Scientist: Which surface of the target, the FAD assembly factor SdhE from Pseudomonadota, does this 94-residue minibinder cover?

The target sequence is: MVEDVELNRLFWHSRRGMLELDVLLVPFTKEVYATLNEVDRALYVRLLTCEDQDMFGWFMERSESEDPELQRMVRMILDRVQPK

The starting binder is: SNVTIAGAKEFKRLMRRLVKKLKGEFTQPFFKEFGKKSLADINDQDIRFIKNMIRISKLVVAKLKKEGKDPKELEKWIEIVKILKEILAVMLAN

A model of the two together, with the target as the first chain:
């Protein structure tokens, strides 16, 4: 279970000050994070430690993370907002 | 497909407008680099790149509209969406 205090802290970390990232990360934190298993929660927290320019390149599909776990999380976030 | 001289000129004009509008944004380097590309060399990944940016930019517009606090930023992102859609149209016409 994710506590409200921890979720609030994660919201602060997911707000990057870049609108392009915020519109992807903040809704994911708010709507998906608590539904993830412990492995994927830790993976998302690790994604949030990445530099904004790197994450943006991954979300634009212009580049990929060399870390396949980070790339898996990127794909999970993108799948929520891309049509299939 | 046949790239026209008019289409290639319009693509470059639109890319310069977009890069100028993105001045100071972290996204600008991606579009400066993209703008070096010839319209004749546009592939499916390039189209997907522009489509993804349109989708993200529309989400930014929606967020700014909902918050209602920054009309200058909203106007900027509405224009970004418009320019991106024009770029996509030129790319798809070729």
């Amino acid at each position: 279970m994710v506590e409200d205090v921890e979720l609030n802290r994660l919201f602060w970390h997911s707000r990057r000050g870049m609108l392009e990232l915020d519109v992807l990360l903040v809704p994911f934190t708010k709507e998906v994070y608590a539904t993830l298993n412990e492995v994927d929660r830790a993976l998302y927290v690790r994604l949030l430690t990445c530099e904004d320019q790197d994450m943006f390149g991954w979300f634009m599909e212009r580049s990929e993370s060399e870390d396949p776990e980070l790339q898996r999380m990127v794909r999970m976030i993108l799948d929520r907002v891309q049509p299939k | 497909s046949n790239v026209t001289i008019a289409g290639a000129k319009e693509f470059k004009r639109l890319m310069r407008r977009l890069v100028k509008k993105l001045k100071g944004e972290f996204t600008q380097p991606f579009f400066k680099e993209f703008g070096k590309k010839s319209l004749a060399d546009i592939n499916d990944q390039d189209i997907r790149f522009i489509k993804n940016m349109i989708r993200i930019s529309k989400l930014v517009v929606a967020k700014l509209k909902k918050e209602g606090k920054d009309p200058k930023e909203l106007e900027k992102w509405i224009e970004i969406v418009k320019i991106l859609k024009e770029i996509l149209a030129v790319m798809l016409a070729n």

Colleague: It covers a largely helical patch. The target offers nonpolar Met18, Leu19, Val23, Leu24, Phe56, Met60 and Val81, alongside charged Glu20, Asp52, Glu61 and Arg62. The binder meets them with helix 3, helped by helices 2 and 4 and a loop. All the structures and outcomes here are computed predictions, not laboratory measurements.

Scientist: Taking the starting binder as the current lead, is L59V an upgrade?

Colleague: No, it is predicted to be more of a sidegrade. Leu59, on binder helix 3, rests against the target's Val23. Valine keeps that contact and adds the target's Val81, while binder Lys63 loses touch with target Leu19. Either nonpolar side chain seems adequate, and leucine stays.

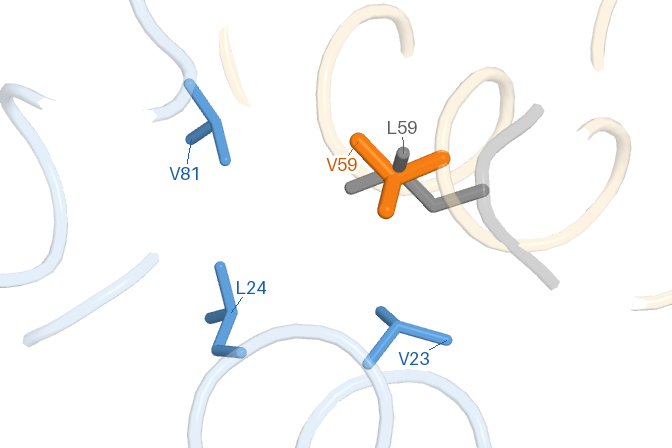
L59V, with the old side chain in gray, the new one in orange, and target residues Val23, Leu24 and Val81 in blue. These views use one predicted model apiece and draw its polar contacts as dashes; a bond that most other predictions lack is treated as absent in the text.

Scientist: What does E73W do to the binder's predicted affinity?

Colleague: Nothing meaningful; modelled affinity holds steady. Glu73, on binder helix 4, only grazes the target's Leu19, whereas tryptophan lies against it. The extra nonpolar contact brings no evident benefit, so the edit is dropped.

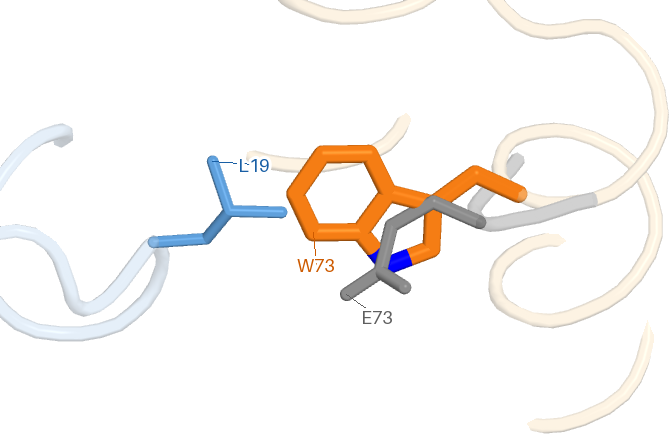
E73W beside the target's Leu19.

Scientist: With R55K, is modelled binding tightened or loosened?

Colleague: Seemingly neither, in the prediction. Arg55, on binder helix 3, lies along the target's Val81, Gln82 and Pro83 and hydrogen-bonds to the Val81 backbone. Lysine keeps the packing without that bond, which suggests the bond is dispensable. Arginine stays.

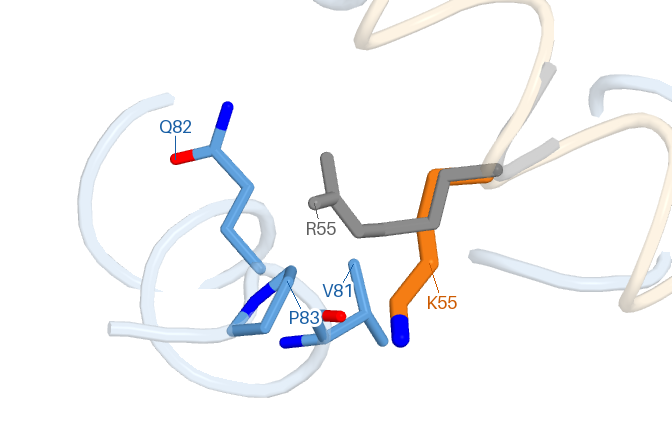
R55K with the target's Val81, Gln82 and Pro83.

Scientist: Does F34N give better predicted affinity than the current lead has?

Colleague: No, computed affinity is about equal. On binder helix 2, Phe34 just brushes the target's Arg62, and asparagine makes a hydrogen bond to it instead. That bond may merely replace one with water. The current lead stands.

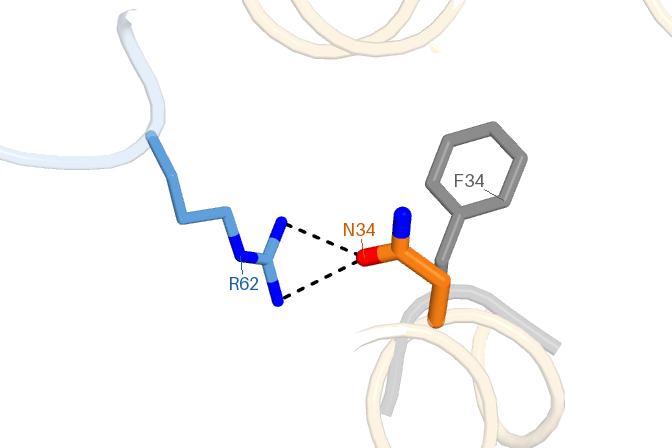
F34N near the target's Arg62.

Scientist: Is predicted binding worse or better with M53R?

Colleague: Neither; it is modelled as unchanged. Met53, on binder helix 3, touches the target's Met60. Arginine preserves this and reaches the target's Glu20 to form a salt bridge. The cost of taking the charges out of water may cancel their attraction, and methionine stays.

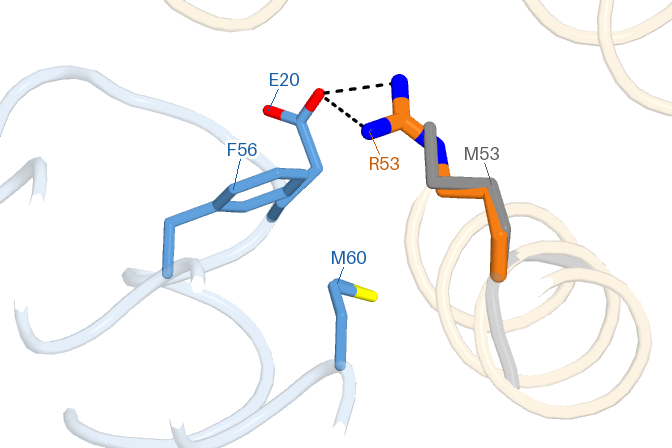
M53R among the target's Glu20, Phe56 and Met60.

Scientist: Is T27V an upgrade?

Colleague: No, the prediction makes it a sidegrade. Thr27, on binder helix 2, sits against the target's Glu20 and Phe56, as does the similarly shaped valine. The threonine hydroxyl appears unnecessary, but removing it gains nothing, so it remains.

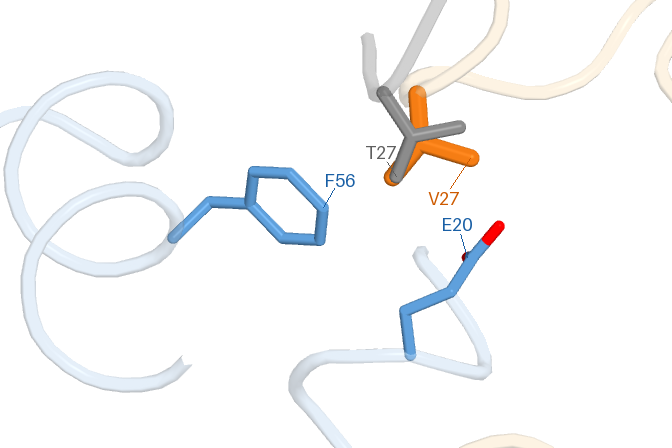
T27V against the target's Glu20 and Phe56.

Scientist: What does N52F do to computed affinity?

Colleague: It lowers it, according to the prediction. Asn52, on binder helix 3, hydrogen-bonds to the target's Met60 backbone and to Glu61 and Gln82. Phenylalanine contacts the target's Phe59, Met60, Leu78 and Gln82 but cannot make those bonds, and binder Arg55 loses its packing against target Gln82 and Pro83. Nonpolar bulk seems a poor substitute for this polar network, so asparagine stays.

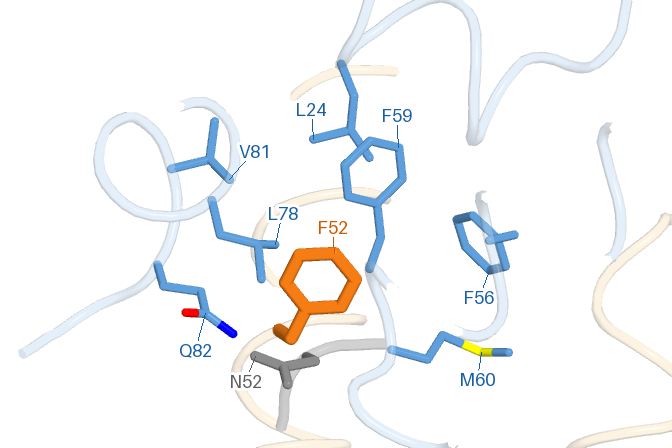
N52F with target residues including Phe59, Met60, Leu78 and Gln82.

Scientist: With W77F, is modelled binding tightened or loosened?

Colleague: Tightened greatly, by the look of the prediction. Trp77, on binder helix 4, contacts the target's Glu20. Phenylalanine meets both Glu20 and the neighboring Leu19, and binder Ile56 gains contact with target Met60. That last contact also appears in variants that make no difference, so a better fit of the smaller ring is the likelier reason. This variant becomes the current lead.

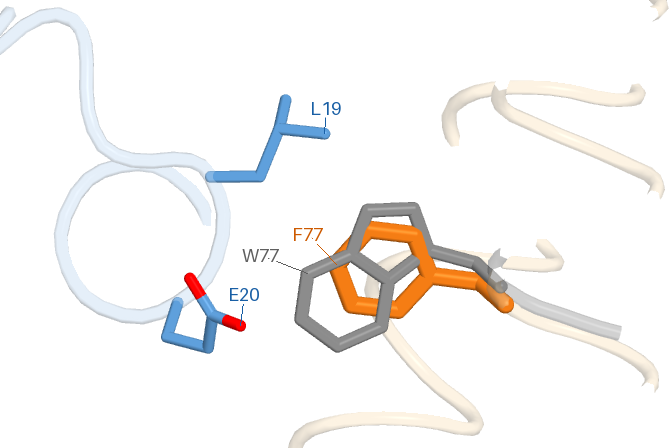
W77F beside the target's Leu19 and Glu20.

Scientist: Does adding F26K give better predicted affinity than the current lead has?

Colleague: Yes, better affinity is expected. Phe26, in the binder loop before helix 2, lies against the target's Met18, Asp52 and Gln53. Lysine still touches Met18, forms a salt bridge with Asp52, and hydrogen-bonds through its backbone to Gln53. A hydrocarbon stem with a positive tip plausibly suits this partly greasy, partly acidic spot. The current lead now carries F26K/W77F.

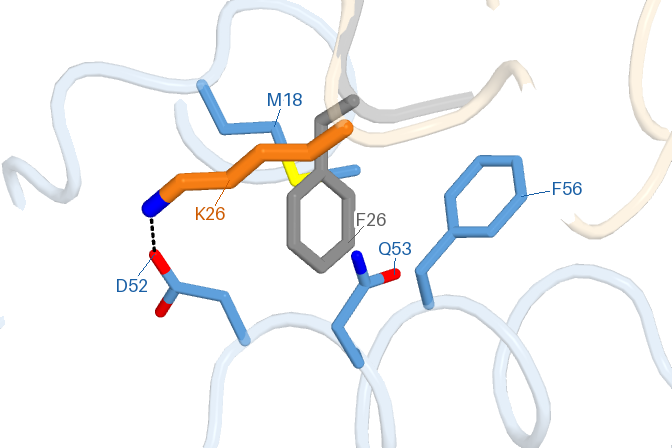
F26K with the target's Met18, Asp52, Gln53 and Phe56.

Scientist: Is modelled binding worse or better with F77H?

Colleague: Neither; predicted binding is unchanged. Histidine keeps the contact with the target's Leu19 and gives up the one with Glu20, which binder Val60 now touches. Histidine matching phenylalanine supports the idea that a ring smaller than tryptophan's is what counts. Phenylalanine stays.

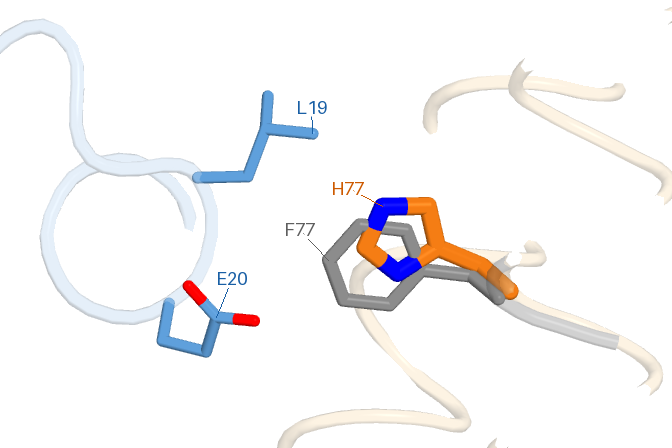
F77H near the target's Leu19 and Glu20.

Scientist: Is F49W an upgrade?

Colleague: No, a predicted downgrade. Phe49, on binder helix 3, rests on the target's Met60 and Arg62. Tryptophan does too, but binder Phe30, Phe34 and Arg48 lose their respective contacts with target Gly57, Arg62 and Glu61. The larger ring may push its surroundings apart, and the edit is dropped.

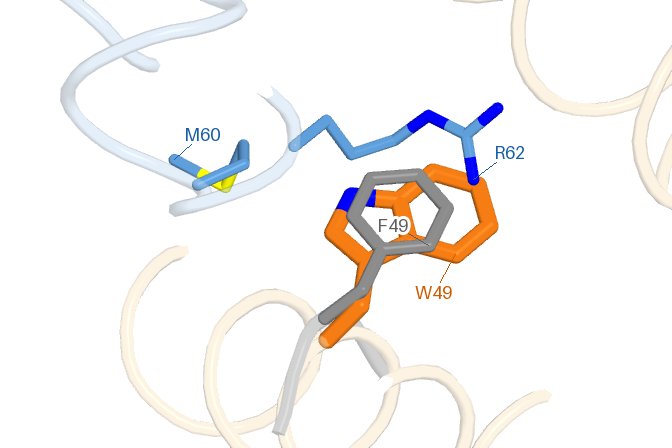
F49W against the target's Met60 and Arg62.

Scientist: What does F31L do to predicted affinity?

Colleague: It lowers the computed affinity. Phe31, on binder helix 2, only skims the target's Phe56, and leucine has no lasting contact with the target. So small a change hardly explains the result. The ring might support the binder's own fold, and it stays.

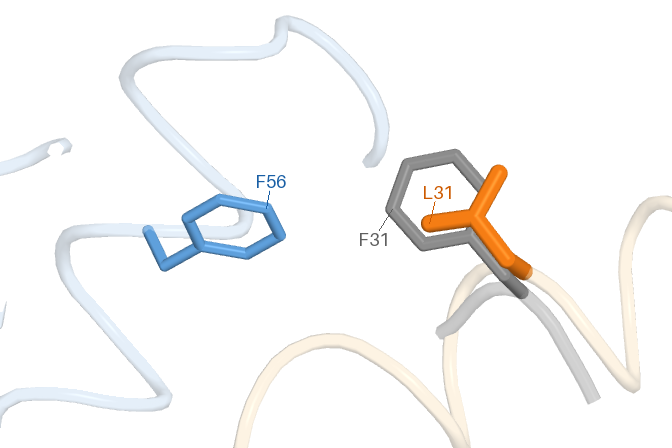
F31L near the target's Phe56.

Scientist: With V60F, is modelled binding tightened or loosened?

Colleague: Loosened severely, going by the prediction. Val60, on binder helix 3, nestles against the target's Leu19 and Val23. With phenylalanine, the binder cannot be placed reliably on the target, so there are no new contacts to interpret. The ring is probably too large for the space. Valine stays.

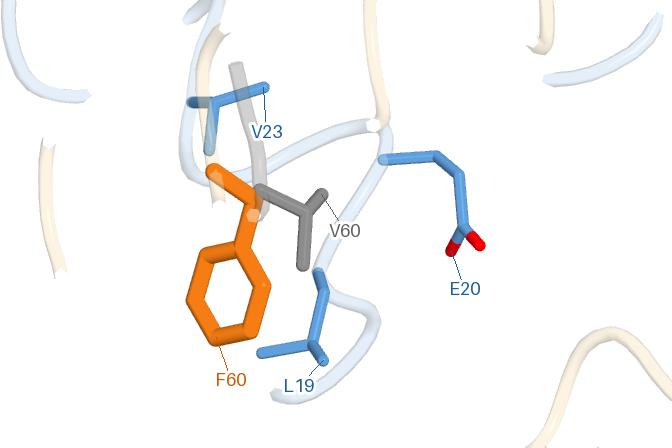
V60F with the target's Leu19, Glu20 and Val23.

Scientist: Does M53V give better predicted affinity than the current lead has?

Colleague: No, about equal affinity is expected. In the current lead, Met53 touches the target's Phe56 and Met60. Valine reaches only Met60, while binder Phe31 picks up contact with Phe56. With arginine also tolerated, this position looks permissive. The current lead is unchanged.

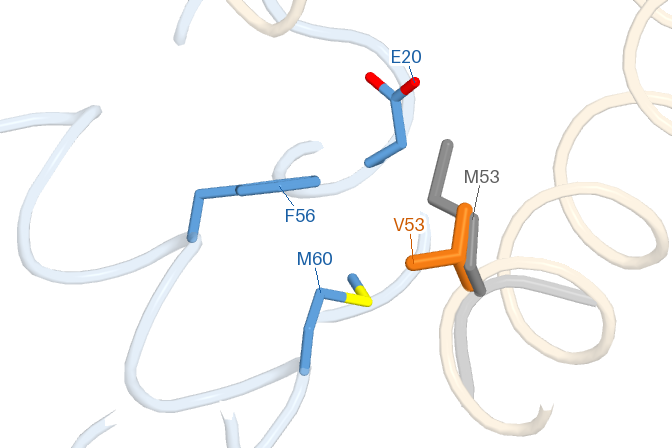
M53V among the target's Glu20, Phe56 and Met60.

Scientist: Is computed binding worse or better with R17K?

Colleague: Neither; it is predicted to stay the same. Position 17 is on binder helix 1, where neither side chain makes a persistent contact with the target, and the swap preserves the positive charge. Arginine stays.

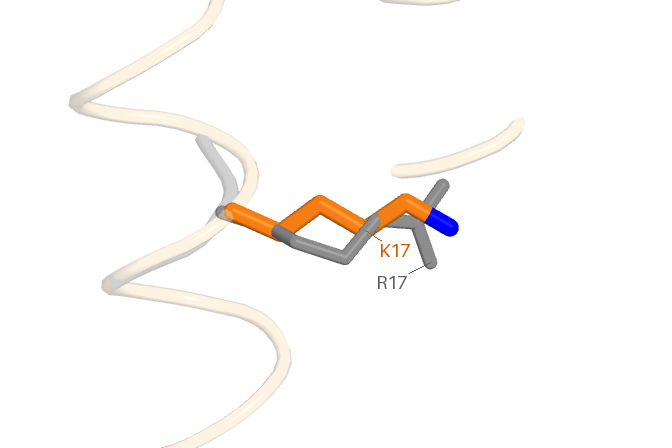
R17K, with no target residue close enough to be drawn.

Scientist: Is D46N an upgrade?

Colleague: No, it is modelled as a sidegrade. Asp46, on binder helix 3, forms a salt bridge with the target's Arg62, whereas neutral asparagine makes no stable target contact. Meanwhile, binder Phe30 replaces Phe34 against Arg62. The bridge may contribute little, or the rearrangement may compensate. Aspartate remains.

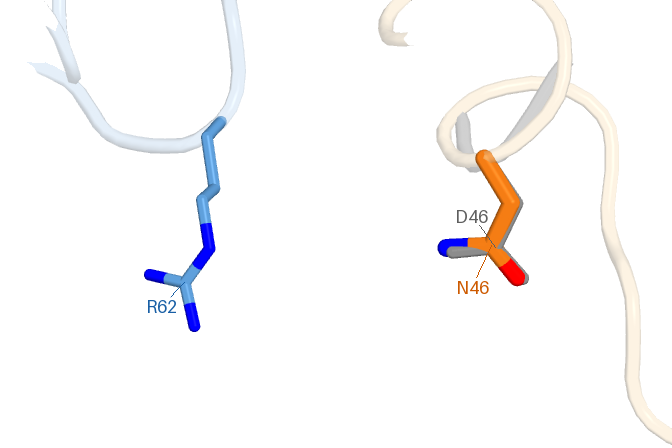
D46N beside the target's Arg62.

Scientist: What does V60A do to modelled affinity?

Colleague: It is predicted to lower it. Binder Val60 spans the target's Leu19 and Val23, but alanine reaches only Leu19. Alanine seems to underfill a space that phenylalanine overfills, so valine is kept.

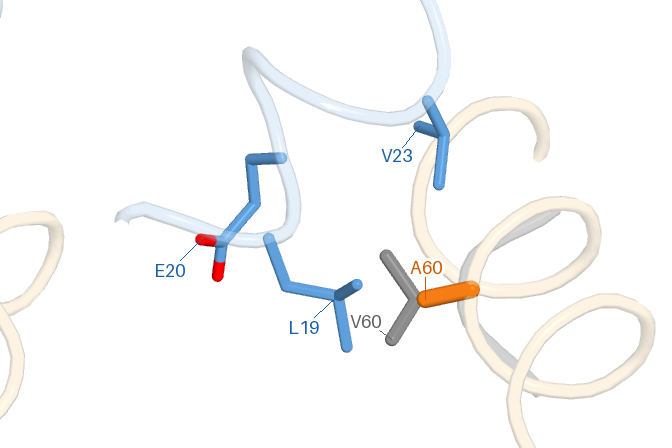
V60A with the target's Leu19, Glu20 and Val23.

Scientist: With I56V, is predicted binding tightened or loosened?

Colleague: Tightened, as modelled. Ile56, on binder helix 3, contacts the target's Glu20, Leu24 and Met60, and valine keeps all of them. Elsewhere, binder Met53 gains target Glu20, while binder Phe34 and Arg48 lose target Arg62 and Glu61. These contacts don't clearly explain the gain, though trimming a carbon may ease crowding. The edit joins the current lead.

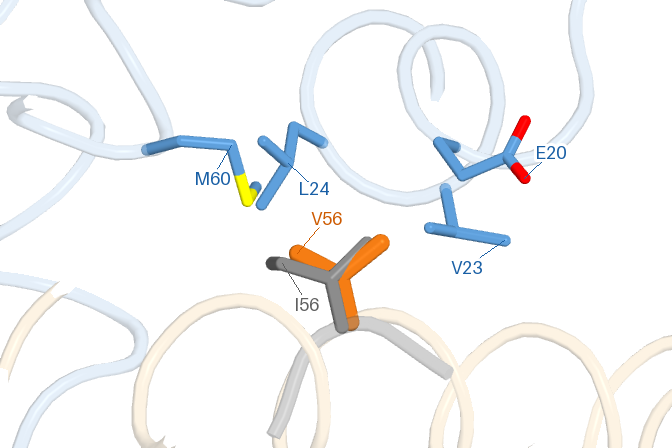
I56V among the target's Glu20, Val23, Leu24 and Met60.

Scientist: Does T27S give better predicted affinity than the current lead has?

Colleague: No, computed affinity is about equal. Serine stays against the target's Phe56 and exchanges threonine's packing against Glu20 for a hydrogen bond. As valine is also tolerated, small side chains seem acceptable here whether polar or not. Threonine stays.

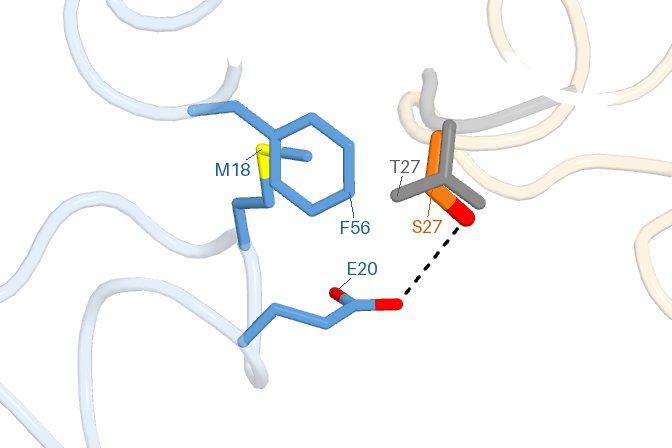
T27S with the target's Met18, Glu20 and Phe56.

Scientist: Which variant is best overall?

Colleague: The one carrying F26K/I56V/W77F, which is predicted to bind far better than the start and has a confidently modelled interface.

Its sequence is: SNVTIAGAKEFKRLMRRLVKKLKGEKTQPFFKEFGKKSLADINDQDIRFIKNMIRVSKLVVAKLKKEGKDPKELEKFIEIVKILKEILAVMLAN

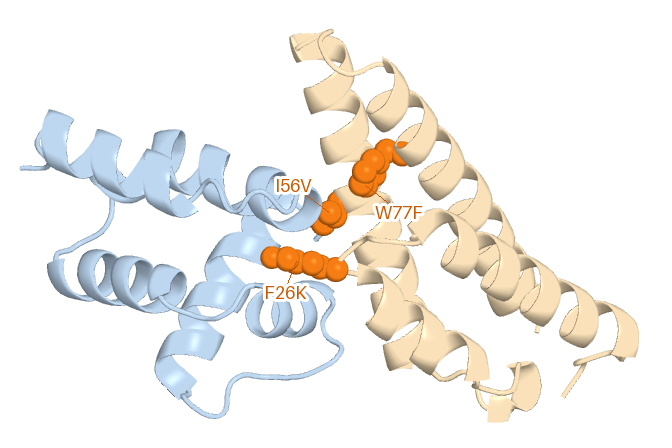
The whole final complex, with the target in pale blue, the binder in pale orange and the F26K/I56V/W77F side chains as orange spheres.

Scientist: What does this target want from a binder?

Colleague: The predictions favor carefully sized side chains over the target's Leu19, Glu20, Val23 and Leu24. On the binder, that means valine at 60, valine over isoleucine at 56, and phenylalanine or histidine over tryptophan at 77. Around the target's Met60, they favor binder Phe49 for packing and Asn52 for hydrogen bonds. They also prefer lysine at binder position 26, facing the target's Met18 and Asp52, and keeping binder Phe31 despite its marginal contact.

They disfavor phenylalanine at binder position 60 most strongly, and also alanine there, tryptophan at 49, phenylalanine at 52 and leucine at 31. Binder positions 27, 53, 55 and 59 touch the target but accept the alternatives tried. An added contact or salt bridge does not by itself improve predicted binding; the size and chemistry of the side chain apparently have to suit the particular spot.